A binder for this site on the ABM domain-containing protein from Actinomycetes has to reconcile different kinds of chemistry. The target's strands mix aliphatic side chains with acidic ones, a helix presents a largely polar face, and a loop offers proline rings and backbone groups. The problem is to cover the nonpolar surface without leaving the polar groups beside it deprived of both water and partners.

The target sequence is: MTVIVAGHLTMAPDDREEFLRGHRHIVEESRKAPGCVDLSISPDPLDPGRVNIFEHWESPQTLDDWRSVAPPPKCDVQINDGSMYKHDVAKSGPPFDA

The starting binder is an antibody Fv: VH: QVQLQESGPGLVKPSETLSLTCTVSGGSISSLFFSLGWIRQPPGKGLEWIGSIYDDGDTYYNPSLKSRVTISVDTSKNQFSLKMNSMTAADTAVYYCARLLLLGLYLVSVSSENQRDYWGQGTLVTVSS VL: QSALTQPPSVSGAPGQRVAISCTGSSAKSKPKNIIHWYQQLPRTAPKLLIYGNKYRYSGVPDRFSGSQSGTSASLVITGLQPEDEADYFCQSFSFSTLRRVFGTGTKVTVL

Folding the sequences together gives this model.
Amino acid sequence: MTVIVAGHLTMAPDDREEFLRGHRHIVEESRKAPGCVDLSISPDPLDPGRVNIFEHWESPQTLDDWRSVAPPPKCDVQINDGSMYKHDVAKSGPPFDA
Amino acid sequence: QVQLQESGPGLVKPSETLSLTCTVSGGSISSLFFSLGWIRQPPGKGLEWIGSIYDDGDTYYNPSLKSRVTISVDTSKNQFSLKMNSMTAADTAVYYCARLLLLGLYLVSVSSENQRDYWGQGTLVTVSS
Amino acid sequence: QSALTQPPSVSGAPGQRVAISCTGSSAKSKPKNIIHWYQQLPRTAPKLLIYGNKYRYSGVPDRFSGSQSGTSASLVITGLQPEDEADYFCQSFSFSTLRRVFGTGTKVTVL
Repeated sequence: MTVIVAGHLTMAPDDREEFLRGHRHIVEESRKAPGCVDLSISPDPLDPGRVNIFEHWESPQTLDDWRSVAPPPKCDVQINDGSMYKHDVAKSGPPFDA
Repeated sequence: QVQLQESGPGLVKPSETLSLTCTVSGGSISSLFFSLGWIRQPPGKGLEWIGSIYDDGDTYYNPSLKSRVTISVDTSKNQFSLKMNSMTAADTAVYYCARLLLLGLYLVSVSSENQRDYWGQGTLVTVSS
Repeated sequence: QSALTQPPSVSGAPGQRVAISCTGSSAKSKPKNIIHWYQQLPRTAPKLLIYGNKYRYSGVPDRFSGSQSGTSASLVITGLQPEDEADYFCQSFSFSTLRRVFGTGTKVTVL
């Protein structure tokens, strides 16, 4: 059963670039981790203080394994708010209803 | 500066319910980046995690205590509370409230105020007739 | 729920190295649990010392280090100082159950 972790964080607009730089190594290492299907941390195109987060893992176990070894960020950015959820995927398939 | 302070009775009769409140000053009570927890320590003994509550309202408890523990939050008062039913002499302990770092949020620094571990000073609760 | 086992006490002279083990019961010591370490000075609340197995919390001297291997974790204090005399607790955190388990505690005595 695959899992998706997705949502967003908000911070001061002036801090977003520092946040993205400070998480680059985490994106690089997580994409190499066993069971990582995909992972991204991206600036929002509309809100300059928002980053969007998407993680896709083959199982809850591979996510937990990654969390046990993941390095800390290389930045000291205050996060003001956010919304993050883990989703147990009931079904995966092509993006079309054929 | 974030401070946590426990309040409630220092003496509880056997079989009664303990009710403690933790007041948070100088900081937020709700965030993705920490949980709110209760920990106890019998005099001269080790620490025991009682349970935690998250910003979405979900609660998680020590399995050995789960049947008699309830943790709740009152965001309007910046407080969270512990209720523990059916108290016995074995429940005599110092009770701590804490705002505990969630390491699973490795996307943020632990040096930020929102990502720090904070504990109250503790309050002794004695269970006695 | 089982506690993590620590030695009841360790001691050393100033300047020496001491190590504190933290060993799970047979069911709980898997790599996917994160180990934290707390220092508790007499009559005070515990203070976070090491988080995420090996990362020093803000303001913690570099003579404190943590490690984890297999079913065991270790806190090492090098260059032991008189102010290091305290109780030390490991704590396991599970990302899958969101449960926390404290170790049995170790009293460090500086001779």

All structures and binding effects described here are predicted by computation, and none has been measured at the bench. Binder residues carry the prefix VH or VL, target residues carry none, and numbering runs sequentially along each chain rather than following an antibody scheme.

In the starting model, CDR-H1 sets VH L32 against G82, S83 and M84, and VH F33 against L9 and I79. In CDR-H3, VH Y106 meets I26 and VH L107 meets L9, while the polar residues that follow form hydrogen bonds to D76, Q78 and the I79 backbone. The light chain reaches Q61, R67, S68 and P72. This design is the first incumbent, the running best on which each trial is built and against which it is judged.

Trial 1 combines VH Y106S/V108G with VL N33H, and predicted binding is essentially unchanged. VH S106 trades the tyrosine's contact with I26 for a hydrogen bond to E55 and packing against W66. VH G108 only grazes the target loop, and VL residue 33 has no stable partner in either form. The binder shifts, bringing VH L107 onto I41 but breaking the hydrogen bonds to Q78 and the I79 backbone. Gains and losses may cancel, and the mutations are not kept.

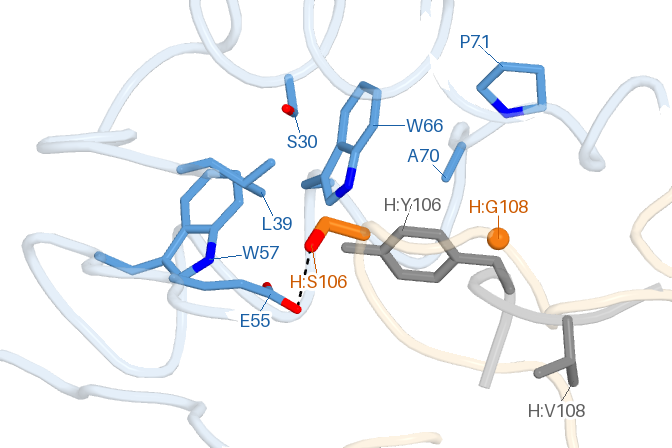
VH Y106S/V108G near E55, W66 and A70, with the old binder laid onto the new pose, old side chains in gray, new ones in orange and target residues in blue. Only one of the repeated predictions is pictured each time, with dashes for its possible hydrogen bonds; the text counts only contacts that most of the models share.

In trial 2, VH V108L is predicted to impair binding. The valine in CDR-H3 just brushes P73, and the leucine variant cannot be placed reliably on the target. There may be little room for a longer side chain, although no dependable contacts are available to show this. The starting design stays.

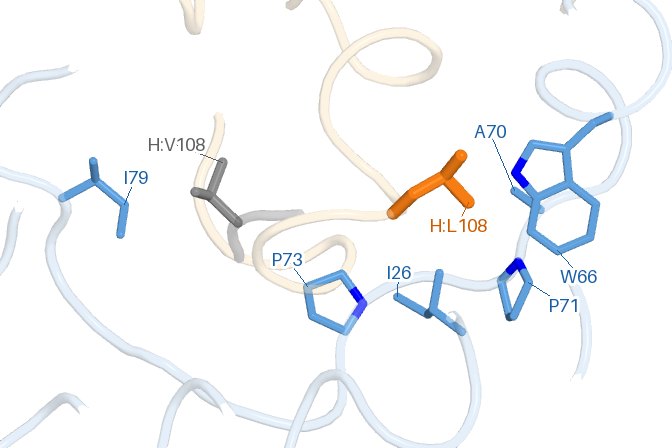
VH V108L, with the variant laid onto the earlier pose near I26, W66 and P73.

Trial 3 makes VL K32G in CDR-L1, and the modelled interface improves greatly. The lysine lies against Q61 and hydrogen-bonds to it, whereas glycine only skims Q61, D64, D65 and S68. Losing contacts does not explain a gain. One inference is that a long side chain is costly to accommodate beside this helix, or that glycine lets the binder loop adopt a more suitable backbone shape. This variant becomes the incumbent.

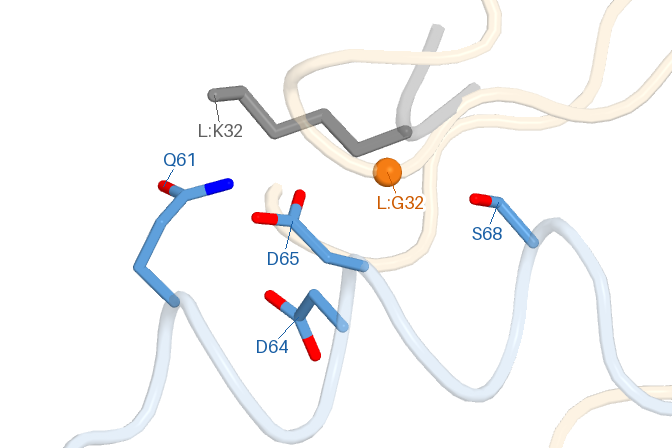
VL K32G beside Q61, D64, D65 and S68.

VL I34S, in trial 4, is predicted to stabilize the complex. Both residues rest against S68, so the partner is the same and the character of the contact changes. A small hydroxyl-bearing side chain plausibly suits this polar helix face better than a branched hydrocarbon does. The mutation is carried forward with VL K32G.

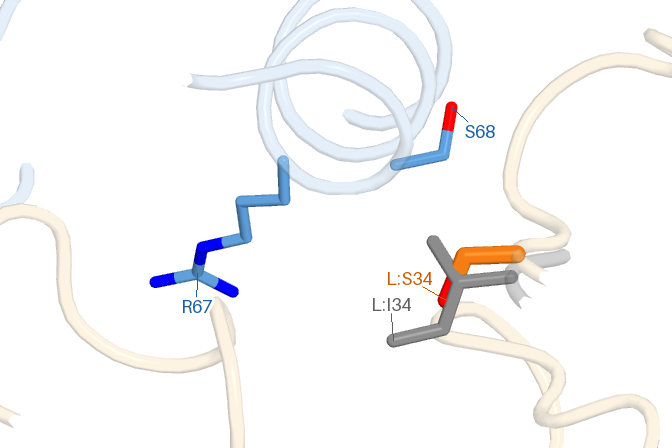
VL I34S beside R67 and S68.

Trial 5 joins VH G104Y to VL S34T/Y51F and is computed to be unfavorable. VH Y104 packs against R67 and hydrogen-bonds to it, where glycine hardly reaches. VL T34 adds a bond to the S68 backbone, and the framework residue VL F51 still covers P72. Further contacts appear between CDR-H3 and L9, P72 and D76. The richer set of contacts does not account for the result, no single mutation can be blamed, and all are discarded.

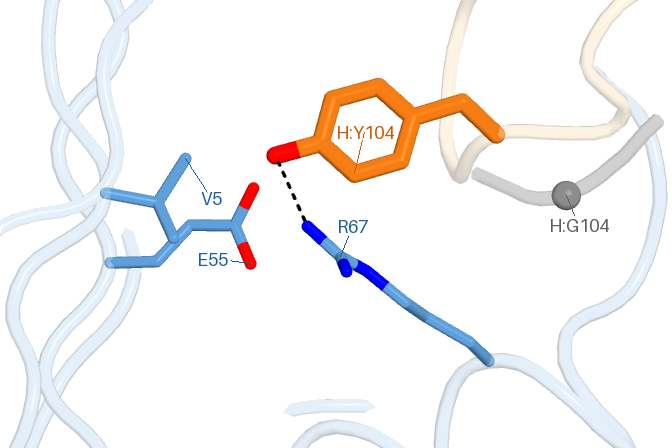
VH G104Y with V5, E55 and R67.

With VH N114L and VL P31V/N33L in trial 6, the modelled interface deteriorates sharply. In the incumbent, VH N114 has no persistent contact, VL P31 lightly touches Q61 and D65, and VL N33 grazes S68. The variant has no trustworthy pose. The proline and asparagines may support their loops in ways that aliphatic replacements cannot, but their roles are not separated here. The incumbent stands.

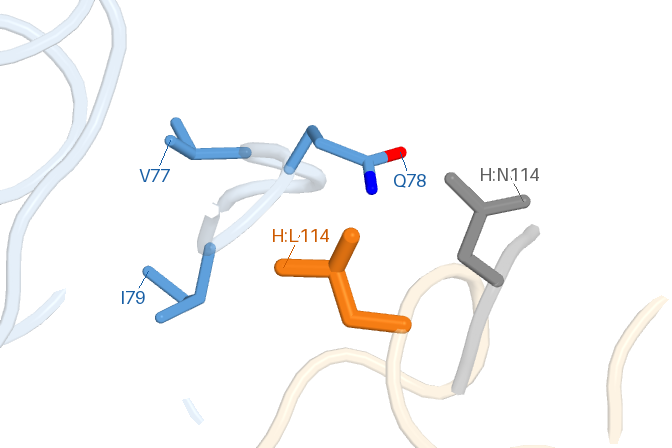
VH N114L, with the variant laid onto the earlier pose near V77, Q78 and I79.

Trial 7, VL G32H, is predicted to diminish binding. In the incumbent, the glycine now forms a backbone hydrogen bond to D65. Histidine also bonds to D65 and adds packing against Q61 and D64, but VL S34 loses its contact with S68. Since lysine and histidine both fare worse than glycine, a bulky residue here probably hinders the seating of CDR-L1 on the helix. Glycine is retained.

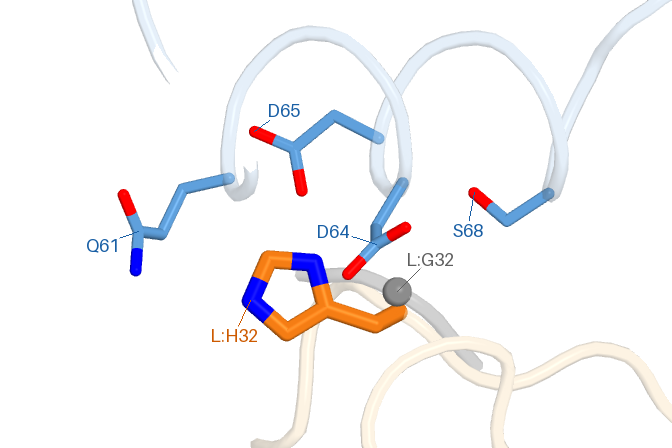
VL G32H beside Q61, D64, D65 and S68.

VH L32I, in trial 8, leaves predicted binding about where it is. Leucine spans G82, S83 and M84, while isoleucine keeps only M84. This strand contact seems to tolerate either branching pattern, and the incumbent keeps its leucine.

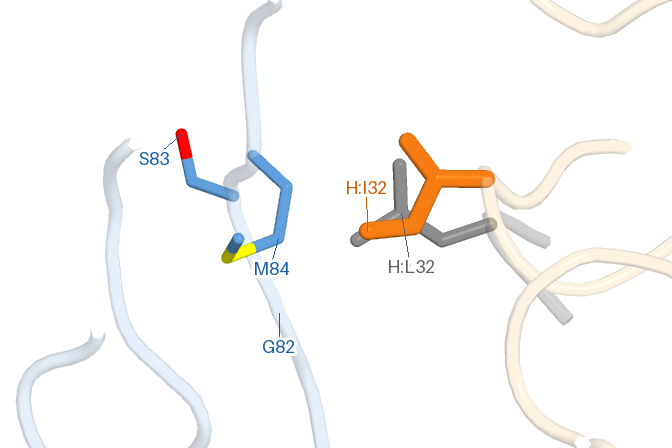
VH L32I with G82, S83 and M84.

Trial 9 introduces VH S111R, which is computed to be neutral. The serine rests against D76. Arginine preserves that contact and adds hydrogen bonds to D76, involving its own backbone and that of the target. The cost of ordering a long, well-hydrated side chain may offset them. The mutation is not adopted.

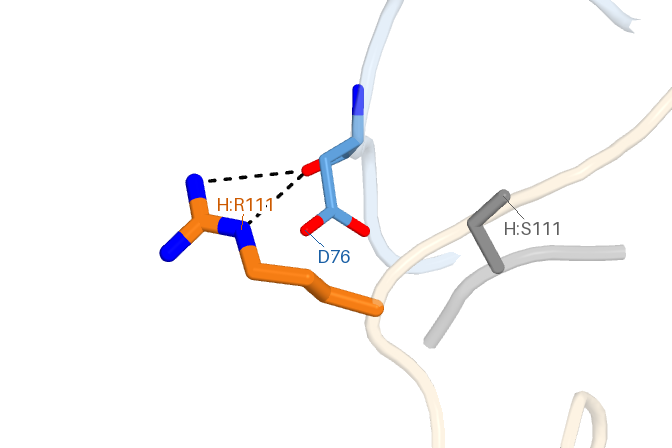
VH S111R beside D76, with the old binder laid onto the new pose.

In trial 10, VL F95Y makes no appreciable difference to the modelled interface. Either ring at this CDR-L3 position lies across D64, R67 and S68, and the added hydroxyl finds no hydrogen-bonding partner on the target. The shared ring appears to supply the contact, and phenylalanine stays.

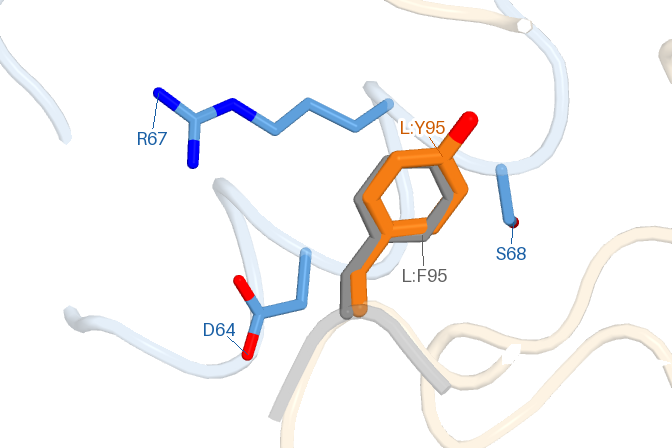
VL F95Y with D64, R67 and S68.

Trial 11 combines VH V108T with VL G32K/G52Q and is predicted to destabilize the complex severely. VH T108 packs against V77 and I79, where valine only brushes F19 and P73. VL Q52 reaches the A70 backbone with a hydrogen bond, and VH Y106 gains contact with E55. However, the backbone bond from VL residue 32 to D65 disappears, as does the packing of VL S34 on S68. The restored lysine is a reasonable suspect given trial 3, though its effect is not isolated here. The set is rejected.

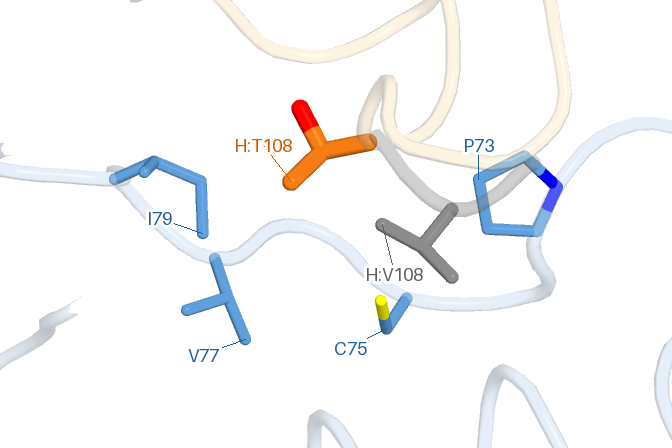
VH V108T near P73, V77 and I79, with the old binder laid onto the new pose.

VH L32I/V108G/V110G, in trial 12, is predicted to boost binding. VH I32 holds G82 and M84 but gives up S83. Like the valines they replace, the glycines make little contact, VH G108 skimming P72 and P73 and VH G110 skimming D76. The gains lie at other residues: VH Y106 packs against E55, the VH S111 backbone bonds to D76, and VH Q115 bonds to the V77 backbone.

Exchanging β-branched valines for glycines may free CDR-H3 to settle along the target. The neutrality of VH L32I alone is consistent with that reading, but neither glycine is tested by itself. All three mutations pass into the new incumbent.

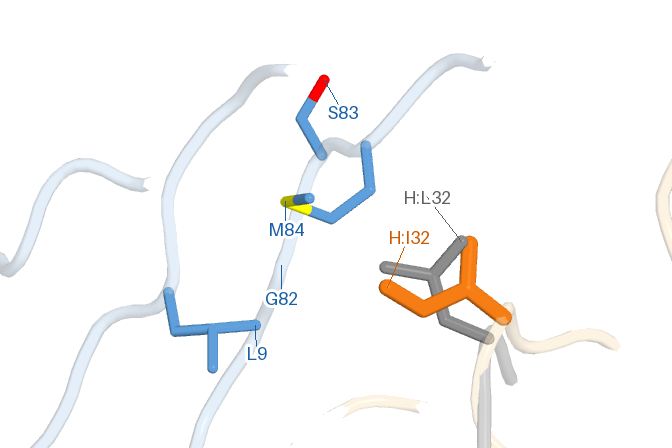
VH L32I with L9, G82, S83 and M84.

Trial 13 pairs VH L105F/S112F with VL Y55F, and the modelled interface deteriorates. VH F105 reaches A70, where leucine has no steady partner, and VH F112 extends the serine's contact with Q78 to D76 and V77. VL F55 remains on P71 and P72. Meanwhile, VH Y106 loses its packing on E55, VH S111 its backbone bond to D76, and VL Y51 its contact with P72. The added bulk may displace more useful interactions, and the incumbent is unchanged.

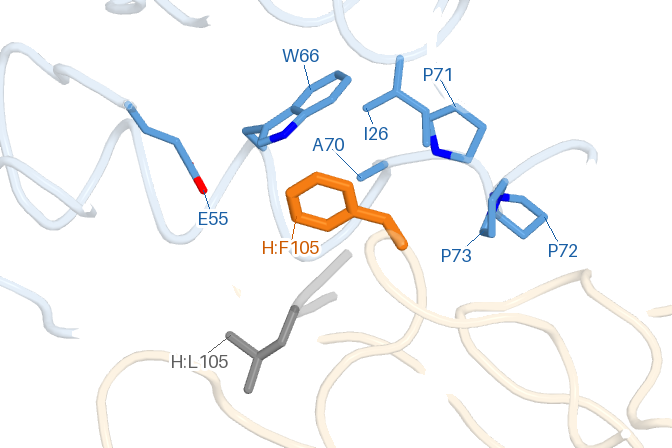
VH L105F near W66, A70 and P71, with the old binder laid onto the new pose.

In trial 14, VH L105A is computed to be unfavorable. Neither residue holds a lasting contact with the target, so the interface offers no direct explanation. Leucine may help to shape CDR-H3 from within the binder, and it is kept.

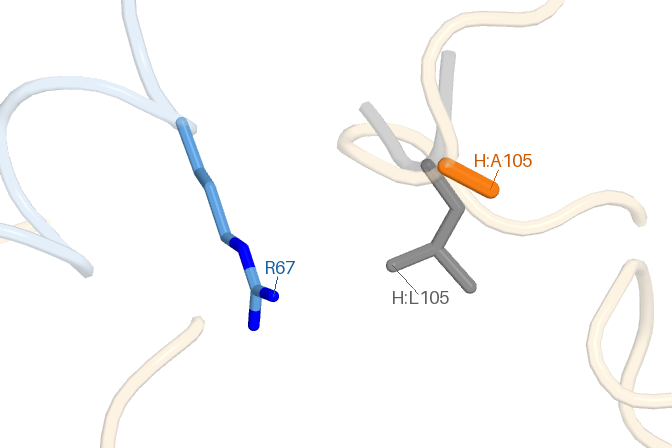
VH L105A shown with R67.

Trial 15, VH Y106F, is predicted to impair binding. The incumbent's tyrosine packs among I41, I53, E55 and M84, hydrogen-bonds to E55, and bonds to H23 through its backbone. Phenylalanine makes only glancing contact with H23, I41, I53 and E55. VH I32 also loses G82, VH S112 loses Q78, and the backbone bond to D76 passes from VH S111 to VH S112.

The hydroxyl probably anchors the ring by satisfying a carboxylate in otherwise nonpolar surroundings. This agrees with trial 1, where serine at this position also bonds to E55 within a neutral combination. Tyrosine remains.

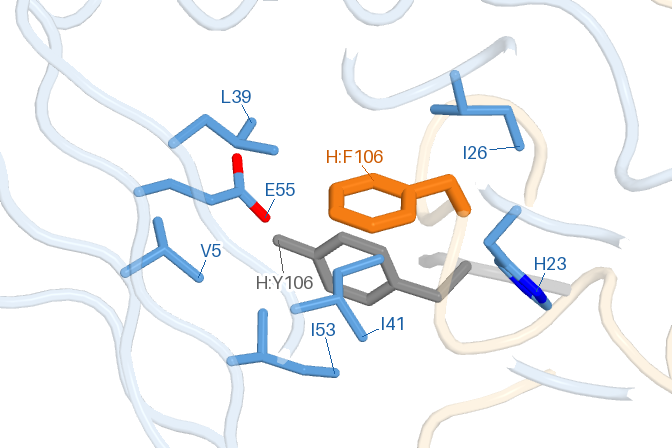
VH Y106F among H23, I41, I53 and E55.

VH L107F, in trial 16, has little effect on predicted binding. Leucine lightly touches P73 and I79, and phenylalanine is just as loosely engaged with L9 and P73. The contacts of VH I32 with M84 and VH F33 with L9 are lost without an evident penalty. The larger ring brings no computed advantage and is not carried forward.

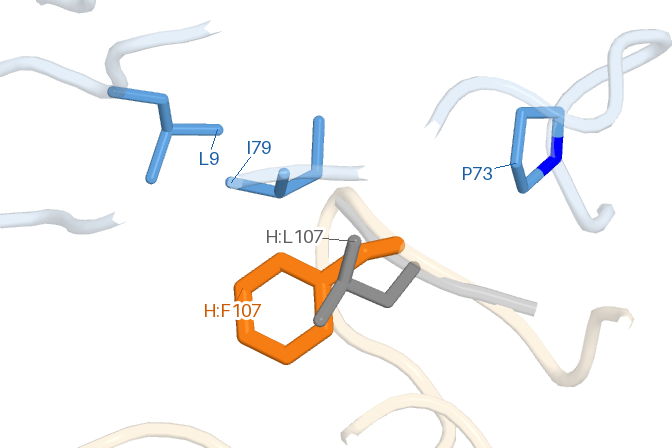
VH L107F with L9, P73 and I79.

Trial 17 makes VH F33Y, which is predicted to destabilize the complex greatly. Phenylalanine lies against L9, I79 and D81, whereas tyrosine retains only I79. The binder moves: VH L107 gains E55, but VH I32 leaves G82, and VH Y106 loses both I53 and its backbone bond to H23. A likely cause is that this largely nonpolar patch offers the hydroxyl neither room nor a partner. The incumbent is retained.

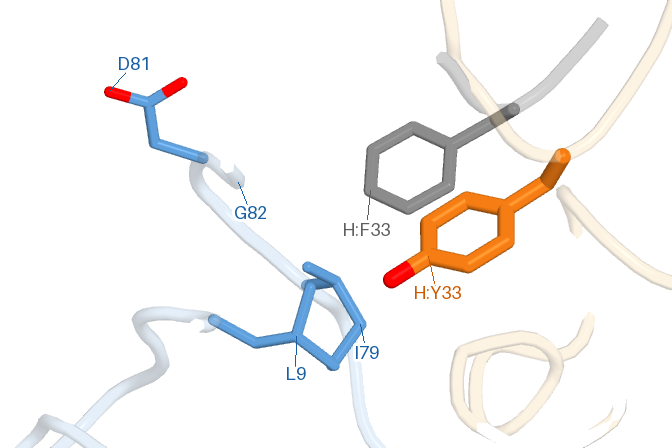
VH F33Y with L9, I79, D81 and G82.

The best design overall is that of trial 12, carrying VH L32I/V108G/V110G and VL K32G/I34S. Its interface is modelled with confidence, and it is predicted to bind far better than the starting Fv.

Its sequence is: VH: QVQLQESGPGLVKPSETLSLTCTVSGGSISSIFFSLGWIRQPPGKGLEWIGSIYDDGDTYYNPSLKSRVTISVDTSKNQFSLKMNSMTAADTAVYYCARLLLLGLYLGSGSSENQRDYWGQGTLVTVSS VL: QSALTQPPSVSGAPGQRVAISCTGSSAKSKPGNSIHWYQQLPRTAPKLLIYGNKYRYSGVPDRFSGSQSGTSASLVITGLQPEDEADYFCQSFSFSTLRRVFGTGTKVTVL

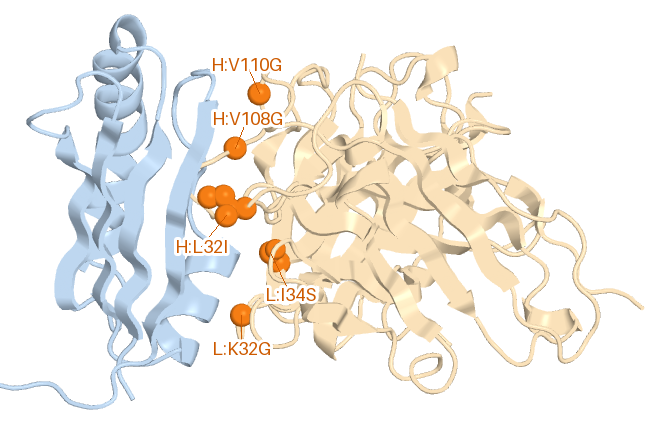
The whole final complex, with the target in pale blue, the binder in pale orange and the side chains that differ from the start as orange spheres.

Against this target, the predictions favor two heavy-chain aromatic anchors with opposite needs. VH F33 suits the patch at L9 and I79 as a plain ring, while VH Y106 benefits from a hydroxyl that meets E55 among I41, I53 and M84. Either leucine or isoleucine serves at VH position 32 against M84. Along the target loop from D76 to I79, the favored design uses polar residues at VH positions 111, 112, 114 and 115, with much of the hydrogen bonding involving backbone. It also has glycines at VH positions 108 and 110, supported only in combination, and keeps VH L105 despite its lack of steady contact.

On the light chain, the predictions favor small residues facing the polar helix, above all glycine at VL position 32 near D65, followed by serine at VL position 34 against S68. Rings complete the surface, with phenylalanine or tyrosine at VL position 95 across D64, R67 and S68, and VL Y51 and VL Y55 on the target's prolines, while VL N53 bonds to the S68 backbone. The models argue against bulk at VL position 32, a longer side chain at VH position 108, adding a hydroxyl to VH F33 or removing that of VH Y106. They also disfavor the tested combinations that load the loops with large or nonpolar side chains, even where these add contacts.